The target is the N-terminal domain of a glutathione S-transferase from Coriobacteriales.

Target sequence: MANFDDLKLYVLPGCPFCAKVDAFLDEHDIQIEHLDVTQGTNGDDLVRIGGKRQCPCLLIDGKPMYESGDIIDYLAGRIGADAPKHEGGGACHFVPGGGHVCD

Starting antibody Fv, with heavy (HC) and light (LC) chains each numbered sequentially: VH: EVQLVESGGGLVQPGGSLRLSCAASGFTFSSRGMSWVRQAPGKGLEWVANINKDGSEKYYLDSLKGRFTISRDNAKNSLYLQMNSLRAEDTAVYYCARGRRRLPGVLRPWGQGTLVTVSS VL: DIQMTQSPSSLSASVGDRVTITCRASQGIFFYLAWYQQKPGKAPKLLLYAAMFPQSGVPSRFSGSGSGTDFTLTISSLQPEDFATYYCQQYKSAPWTFGQGTKVEIK

The two are predicted to dock like this:
């Protein structure tokens, strides 16, 4: 199995664009750590690291990459696979006090 | 290629028992949750049961709890459904289906199904 | 339990028509909705997940929309191979219930 210990994925439950990244991971048997922004300090950590209250976000050796399309393109390149055709990037934006808006 | 092949269906009298099997290949079986879904002739799909990847959690349609038992043998890449006290309304094609790793309710792929007929 | 209600139960349409199928959940399910296609005598096939995203290999004429409780599957230009029954399914919480199905017949 390829090693993906340098990768962590910030996710928001119910986010369809997070599900899109997860579907790619599932299809290619990629296992990476998931950080749920509703748990612990993960949401605040993401804002500190990446500057946006937005999911999905892939950390690559701690460097943030937002937008599901860009994340999938990176992962496809990393594993030597073709990226699935996508109709644009997408994200969900979470707010203090709960709730979120998806593109 | 991922394949799921069900077997063990057939004709059984009310009150009888059957054990369905689903043979899995082409993926790491022990890393996936699995479901049984049934479809009575001419009717819609009805989720029956789910088992997580190591078999430690099992979920059932409430009306079937106590009569049906889902199980798995990861060494044999096999999923099972033990059906006891069968009734006419259990007549259906039974499908096994693989769950996504993080979205186990999203089912892909499905087997071709095995027919269970419960009739006097 | 979350009930899923599809509308219509059946429809007839011509090749090239735009077809719309709706699915309503009895309580909020965010985007935890999948659509399946089933042809007679065959196993169901996953079309869409997360209400809107196509599974790999699904033609672009299939699209989905909605969130919360009201969802739509659209076939933008119906093809002869699209004759099938379509099911929505919520996967927010077990039991992962299906809608009753919508049979699409080609005139």
């Amino acid at each position: 199995m390829a090693n993906f210990d340098d990768l962590k994925l910030y996710v928001l439950p119910g986010c369809p664009f997070c599900a899109k990244v997860d579907a790619f991971l599932d299809e290619h048997d990629i296992q990476i750590e998931h950080l749920d922004v509703t748990q612990g300090t993960n949401g605040d950590d993401l804002v500190r690291i990446g500057g946006k209250r937005q999911c999905p976000c892939l950390l690559i050796d701690g460097k943030p990459m937002y937008e599901s399309g860009d994340i999938i393109d990176y992962l496809a390149g990393r594993i030597g696979a073709d990226a699935p055709k996508h109709e644009g990037g997408g994200a969900c934006h979470f707010v203090p006090g709960g709730g979120h808006v998806c593109d | 290629e991922v394949q799921l092949v069900e077997s063990g269906g057939g004709l059984v009298q009310p009150g009888g028992s059957l054990r369905l099997s689903c043979a899995a290949s082409g993926f790491t079986f022990s890393s996936r949750g699995m479901s049984w879904v049934r479809q009575a002739p001419g009717k819609g799909l009805e989720w029956v049961a789910n088992i997580n990847k190591d078999g430690s959690e099992k979920y059932y349609l409430d009306s079937l709890k106590g009569r049906f038992t889902i199980s798995r043998d990861n060494a044999k890449n096999s999923l099972y459904l033990q059906m006891n006290s069968l009734r006419a309304e259990d007549t259906a094609v039974y499908y096994c289906a693989r769950g996504r790793r993080r979205l186990p309710g999203v089912l892909r792929p499905w087997g071709q199904g095995t027919l269970v007929t419960v009739s006097s | 339990d979350i009930q899923m209600t599809q509308s219509p139960s059946s429809l007839s349409a011509s090749v090239g028509d735009r077809v719309t199928i709706t699915c309503r959940a009895s309580q909020g399910i965010f985007f935890y909705l999948a659509w399946y296609q089933q042809k007679p005598g065959k196993a169901p096939k996953l079309l869409l997940y997360a209400a809107m995203f196509p599974q790999s290999g699904v033609p672009s004429r299939f699209s989905g929309s909605g969130s919360g409780t009201d969802f739509t599957l659209t076939i933008s230009s119906l093809q002869p191979e699209d004759f099938a029954t379509y099911y929505c399914q919520q996967y927010k919480s077990a039991p992962w219930t299906f809608g009753q199905g919508t049979k699409v017949e080609i005139k």

All structures and effects on binding are computed, reflecting a prediction model's assessment of the interface rather than any measurement.

The first variant combines HC F27Y and HC R100P. In the starting design, the initial reference, HC Phe27 in CDR-H1 has no stable target contact, while HC Arg100 in CDR-H3 lies against target helix residues Ala23 and Asp26. The variant comes out ahead in the prediction and becomes the reference. HC Tyr27 stays off the interface and HC Pro100 rests on target Asp26. HC Arg32 gains a salt bridge to target Asp29, HC Arg101 a hydrogen bond to target Gln31, and HC Leu103 contact with target Ala23. Proline may favorably restrain the loop, although neither mutation is tested alone.

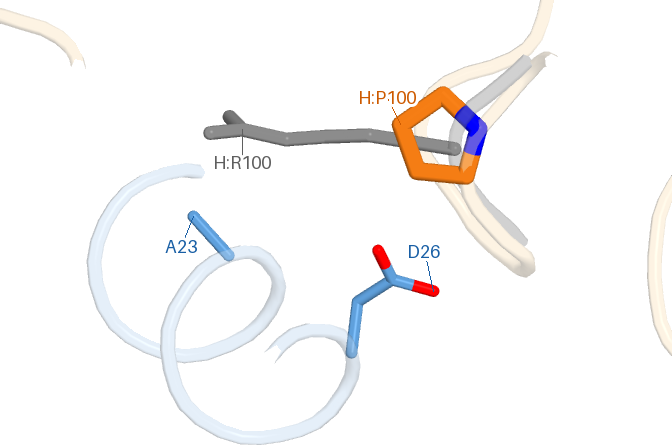
HC R100P beside target Ala23 and Asp26, with the old side chain gray, the new one orange and target residues blue. Only one of the repeated predictions is pictured each time, with dashes for its possible hydrogen bonds; a bond that most other predictions lack is treated as absent in the text.

HC R32H is paired with HC R102Y. HC Arg32 in CDR-H1 forms salt bridges with target Asp26 and Asp29; HC Arg102 in CDR-H3 touches target Asp22 and hydrogen-bonds to target His34. The predicted effect is positive, and both mutations carry forward. HC His32 has no stable contact, but HC Tyr102 lies against target Asp22, Leu25, Asp26 and His34. It hydrogen-bonds to the target Ile32 backbone, and its own backbone, like that of HC Leu103, bonds to target Asp26. This broad aromatic fit plausibly outweighs the lost salt bridges.

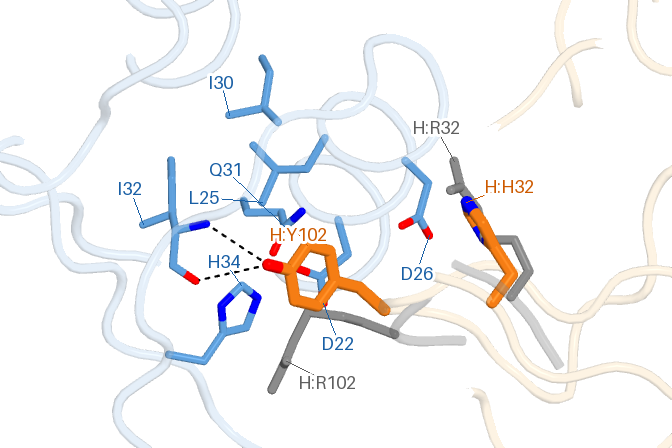
HC R102Y and HC R32H, with target residues including Asp22, Leu25, Asp26, Ile32 and His34.

HC Y102S keeps a hydroxyl but removes the ring spanning target Asp22, Leu25, Asp26 and His34. It is expected to hurt greatly, and the reference stands. HC Ser102 hydrogen-bonds to target Asp22 and touches target His34, but no longer reaches target Leu25 or Ile32, and neighboring loop contacts shift. Serine appears too short to fill this site.

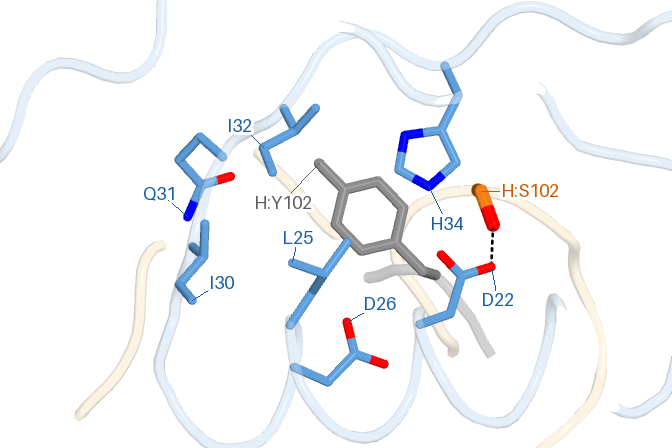
HC Y102S near target Asp22, Leu25, Asp26 and His34.

HC S31T and LC F53Y alter a CDR-H1 serine that grazes target Gln31 and a CDR-L2 ring lying on target Pro16, Phe17 and Lys20. The pair comes out far behind in the prediction and is dropped. Both positions keep their partners, while HC Tyr102 loses its packing against target Asp26 and HC Leu103 its backbone bond there. An added hydroxyl may be costly at a largely nonpolar patch, but the local contacts do not explain so large an effect.

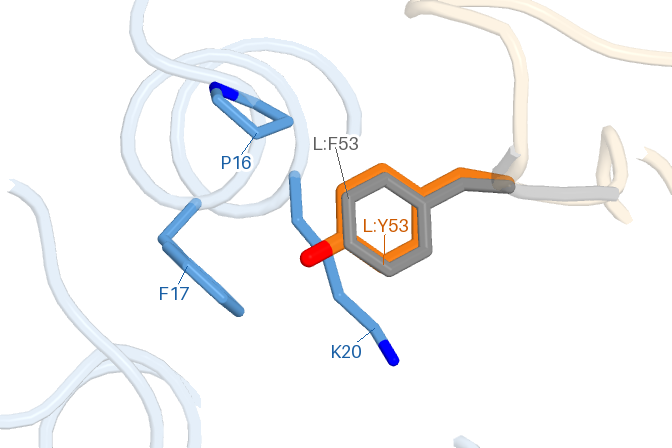
LC F53Y with target Pro16, Phe17 and Lys20.

HC Y102E puts an acid in place of the ring beside target Asp22 and Asp26, while LC F31L replaces a CDR-L1 ring touching target Pro16 and Cys102. The predicted effect is strongly negative, so neither is kept. The antibody cannot be placed reliably, leaving its new contacts unknown. Repulsion from the aspartates and the loss of two aromatic surfaces are plausible causes.

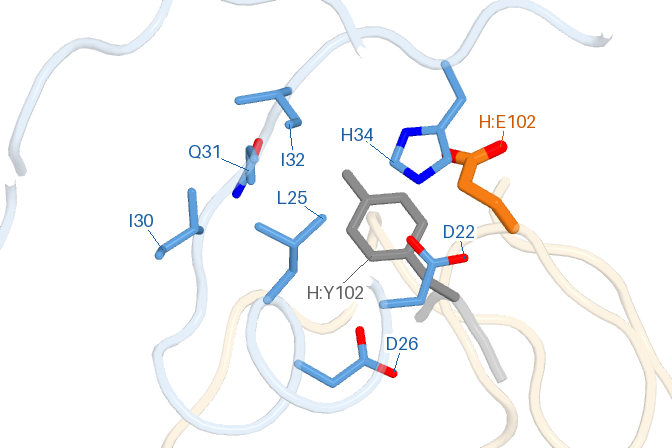
HC Y102E shown with target Asp22, Leu25, Asp26 and His34.

HC Y102V accompanies LC Y49F. HC Tyr102 reaches from the target helix to target His34, and the framework residue LC Tyr49 covers target Ala19, Lys20 and Ala23. This variant falls far behind the reference in the prediction and is set aside. LC Phe49 retains those partners, whereas HC Val102 touches only target His34, and HC Pro100 and HC Arg101 lose contacts with target Asp26. The pattern suggests that short, branched valine fits poorly, without excluding a cost from the LC mutation.

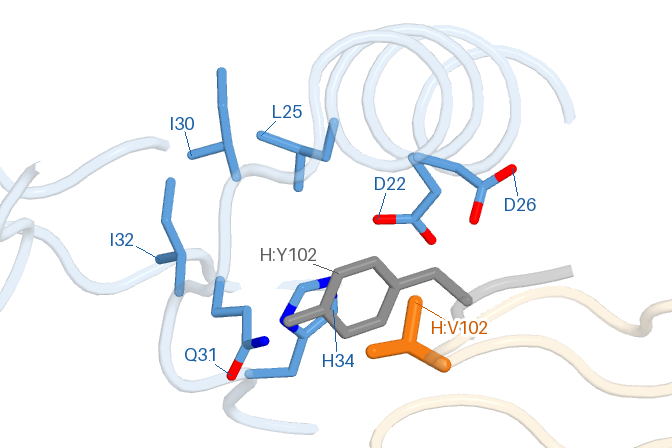
HC Y102V alongside target Asp22, Leu25, Asp26 and His34.

Another variant joins HC Y102S to LC Y32F. Both tyrosines hydrogen-bond to the target backbone, HC Tyr102 at Ile32 and LC Tyr32, in CDR-L1, at Gly14. Together the mutations are expected to hurt substantially and are not retained. Both bonds disappear: HC Ser102 touches only target His34, although LC Phe32 still lies against target Pro13 and Gly14. Since HC Y102S alone carries a large predicted penalty, the value of the LC hydroxyl remains unresolved.

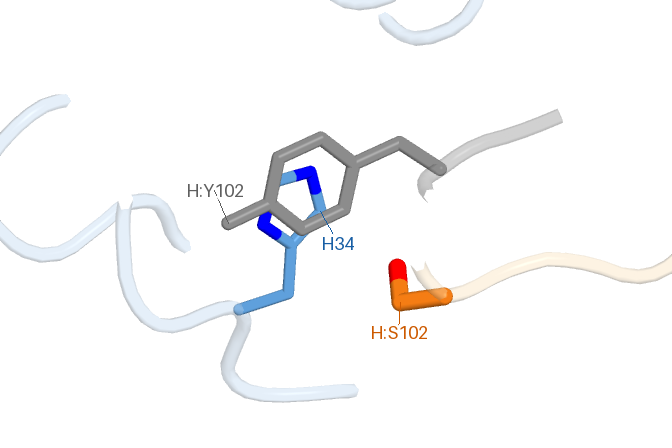
HC Y102S and target His34, with the reference binder superimposed on the variant's pose.

HC R108Y and LC F30Y introduce tyrosines into CDR-H3 and CDR-L1. HC Arg108 only brushes target Ala23, Asp26 and Glu27, while LC Phe30 contacts target Gly14 and His100. The predicted effect is negative, leaving the reference unchanged. HC Tyr108 finds no lasting partner, LC Tyr30 keeps only target His100, and HC Leu103 loses its backbone bond to target Asp26. Removing a positive charge near the acidic helix may contribute, as may the reduced LC packing.

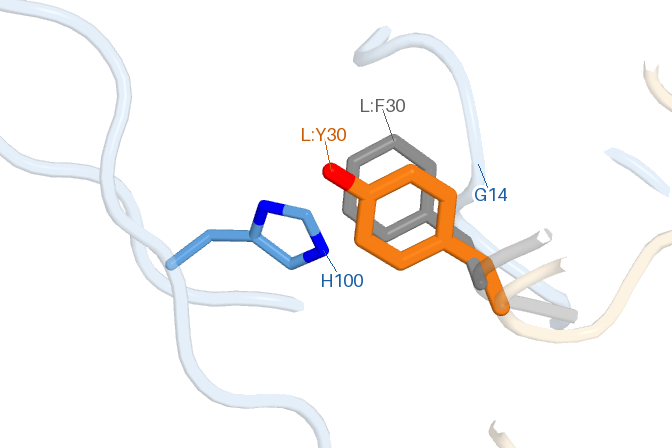
LC F30Y with target Gly14 and His100.

HC Y102F removes just the hydroxyl from the tyrosine that bonds to the target Ile32 backbone. The variant comes out behind in the prediction and is not adopted. HC Phe102 preserves the packing against target Asp22, Leu25, Asp26 and His34, but the bond to target Ile32 is gone, as is that between the HC Leu103 backbone and target Asp26. The milder penalty relative to serine suggests that ring and hydroxyl each contribute.

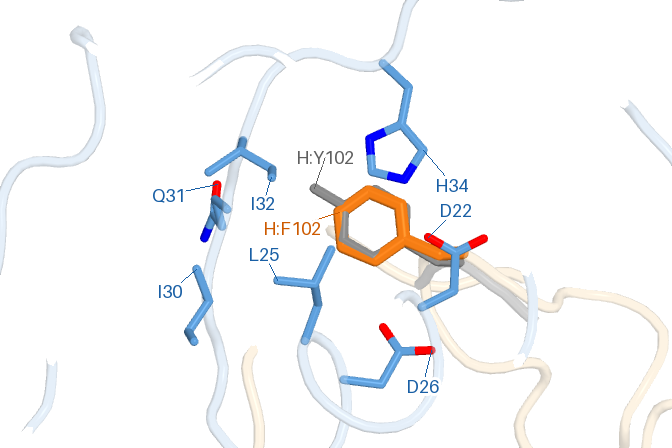
HC Y102F among target Asp22, Leu25, Asp26, Ile32 and His34.

HC Y102S and LC F31Q substitute polar side chains for two rings, the first lying by target Leu25 and His34, the second by target Pro16 and Cys102. The prediction puts this combination far behind, and it is discarded. No dependable binding arrangement emerges. Losing aromatic packing on both chains may leave too little to seat the antibody, although the share due to glutamine is unknown.

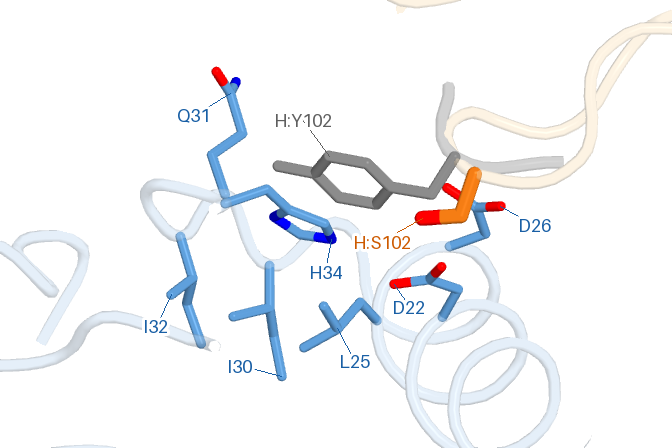
HC Y102S, with the variant superimposed on the reference pose, near target Asp22, Leu25, Asp26 and His34.

HC Y102K places a positive charge where the ring meets target Asp22 and Asp26, and LC F31L again changes the residue on target Pro16 and Cys102. The pair is expected to hurt severely, so the reference holds. The modelled complex is too uncertain for contacts to be assigned. Both lysine and glutamate fare poorly alongside LC Leu31, which suggests that lost aromatic packing at one or both sites matters more than the sign of the charge.

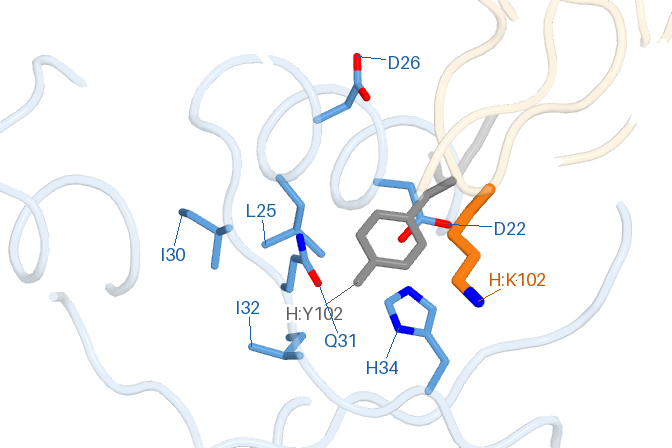
HC Y102K beside target Asp22, Leu25, Asp26 and His34.

HC Y102N exchanges the ring contacting target Asp22, Leu25, Asp26 and His34 for a small amide. Its predicted effect is negative, and tyrosine stays. HC Asn102 touches both aspartates and bonds to target Asp26 through side chain and backbone, but gives up target Leu25, Ile32 and His34. Its hold on target Asp26 may explain why asparagine costs less than serine.

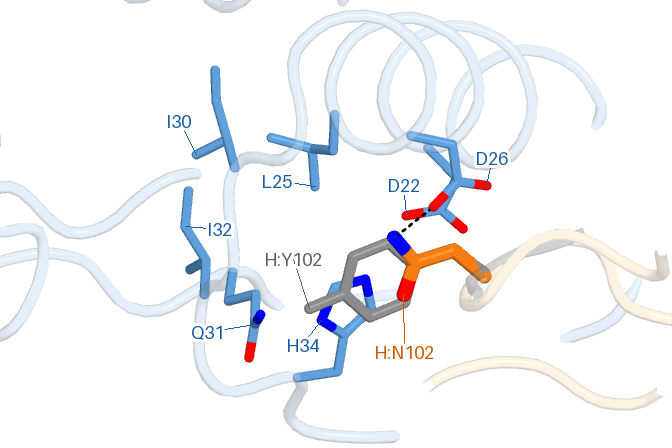
HC Y102N with target Asp22, Leu25, Asp26, Ile32 and His34.

HC Y102M and HC L103V change adjacent CDR-H3 residues. The tyrosine spans target Asp22, Leu25, Asp26 and His34, and the leucine covers target Ala19, Asp22 and Ala23. The variant comes out behind in the prediction and is not carried forward. HC Met102 retains target Asp22 and His34, while HC Val103 makes no persistent contact. Methionine may partly stand in for the ring and valine may be too short to reach the helix, but their effects are not separated.

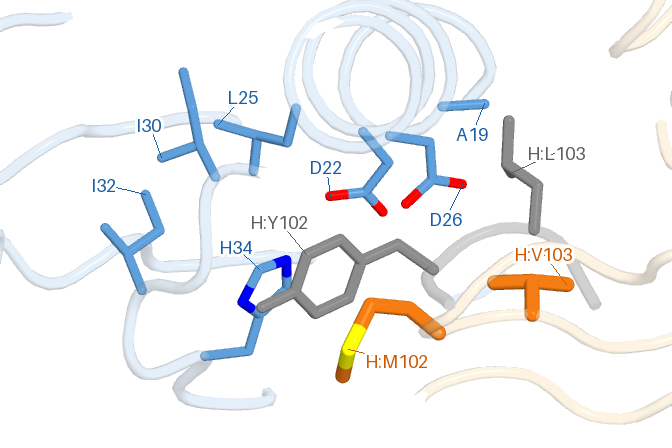
HC Y102M and HC L103V near target Ala19, Asp22, Leu25, Asp26 and His34.

HC R101H is combined with LC Y49D. HC Arg101 forms a salt bridge with target Asp29 and hydrogen-bonds to target Gln31, while LC Tyr49 lies over target Ala19, Lys20 and Ala23. A large negative effect is predicted, and neither mutation is kept. HC His101 loses both of these polar interactions, though it still touches target Gln31 and keeps its backbone bond to target Asp26. LC Asp49 merely skims target Ala19. Histidine probably lacks the reach and charge of arginine, and a carboxylate seems ill suited to the alanine surface.

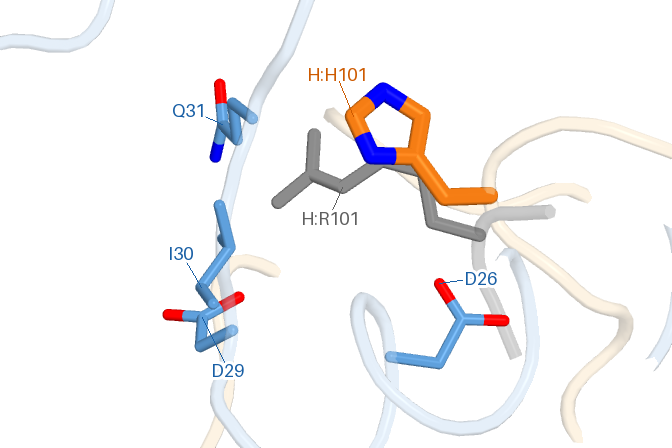
HC R101H with target Asp26, Asp29, Ile30 and Gln31.

HC S31H enlarges the CDR-H1 residue that makes only glancing contact with target Gln31. The mutation is expected to help and joins the reference. HC His31 hydrogen-bonds to target Asp29 and Gln31 and rests against the former. The imidazole likely carries its polar groups across a gap that serine cannot span; threonine, in the earlier paired variant, also only grazes this loop.

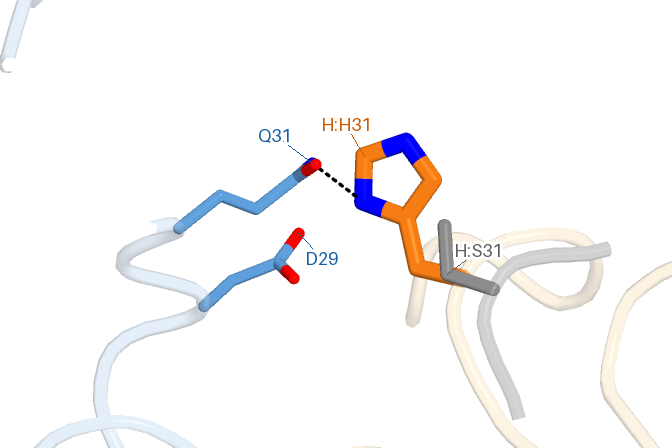
HC S31H beside target Asp29 and Gln31.

The best design overall carries HC F27Y, S31H, R32H, R100P and R102Y with an unchanged LC, and comes out far ahead of the start in the prediction, with a confidently modelled interface.

Final sequence: VH: EVQLVESGGGLVQPGGSLRLSCAASGYTFSHHGMSWVRQAPGKGLEWVANINKDGSEKYYLDSLKGRFTISRDNAKNSLYLQMNSLRAEDTAVYYCARGPRYLPGVLRPWGQGTLVTVSS VL: DIQMTQSPSSLSASVGDRVTITCRASQGIFFYLAWYQQKPGKAPKLLLYAAMFPQSGVPSRFSGSGSGTDFTLTISSLQPEDFATYYCQQYKSAPWTFGQGTKVEIK

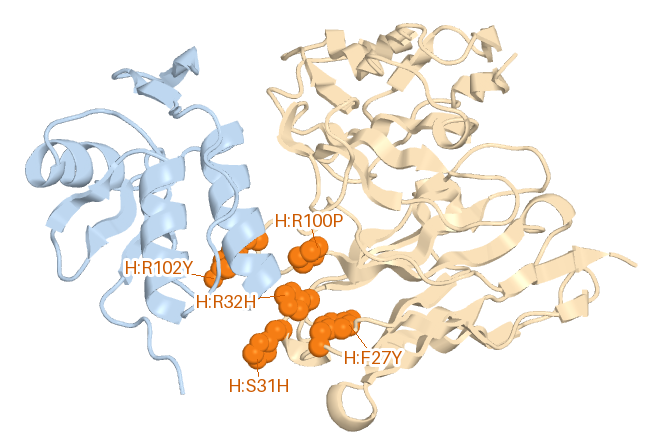
The final complex, with the target pale blue, the binder pale orange and side chains that differ from the start as orange spheres.

Against this target, the predictions favor a CDR-H3 laid along the helix, with backbone hydrogen bonds from HC positions 101 to 103 to target Asp26. The clearest preference is for tyrosine at HC 102, whose ring spans target Asp22, Leu25 and His34 while its hydroxyl reaches the target Ile32 backbone. Histidine at HC 31, engaging target Asp29 and Gln31, is also supported by a single mutation. Paired mutations more tentatively favor proline at HC 100, a long hydrogen-bond donor such as arginine at HC 101, and leucine at HC 103. They likewise favor keeping the LC aromatics: LC Phe30, Phe31, Tyr32 and Phe53 around target Gly14, Pro16, Phe17, His100 and Cys102, and LC Tyr49 over target Ala19 and Ala23. The predictions argue against small or charged residues at HC 102, against trading LC rings for smaller or polar groups, and against assuming that phenylalanine and tyrosine are interchangeable.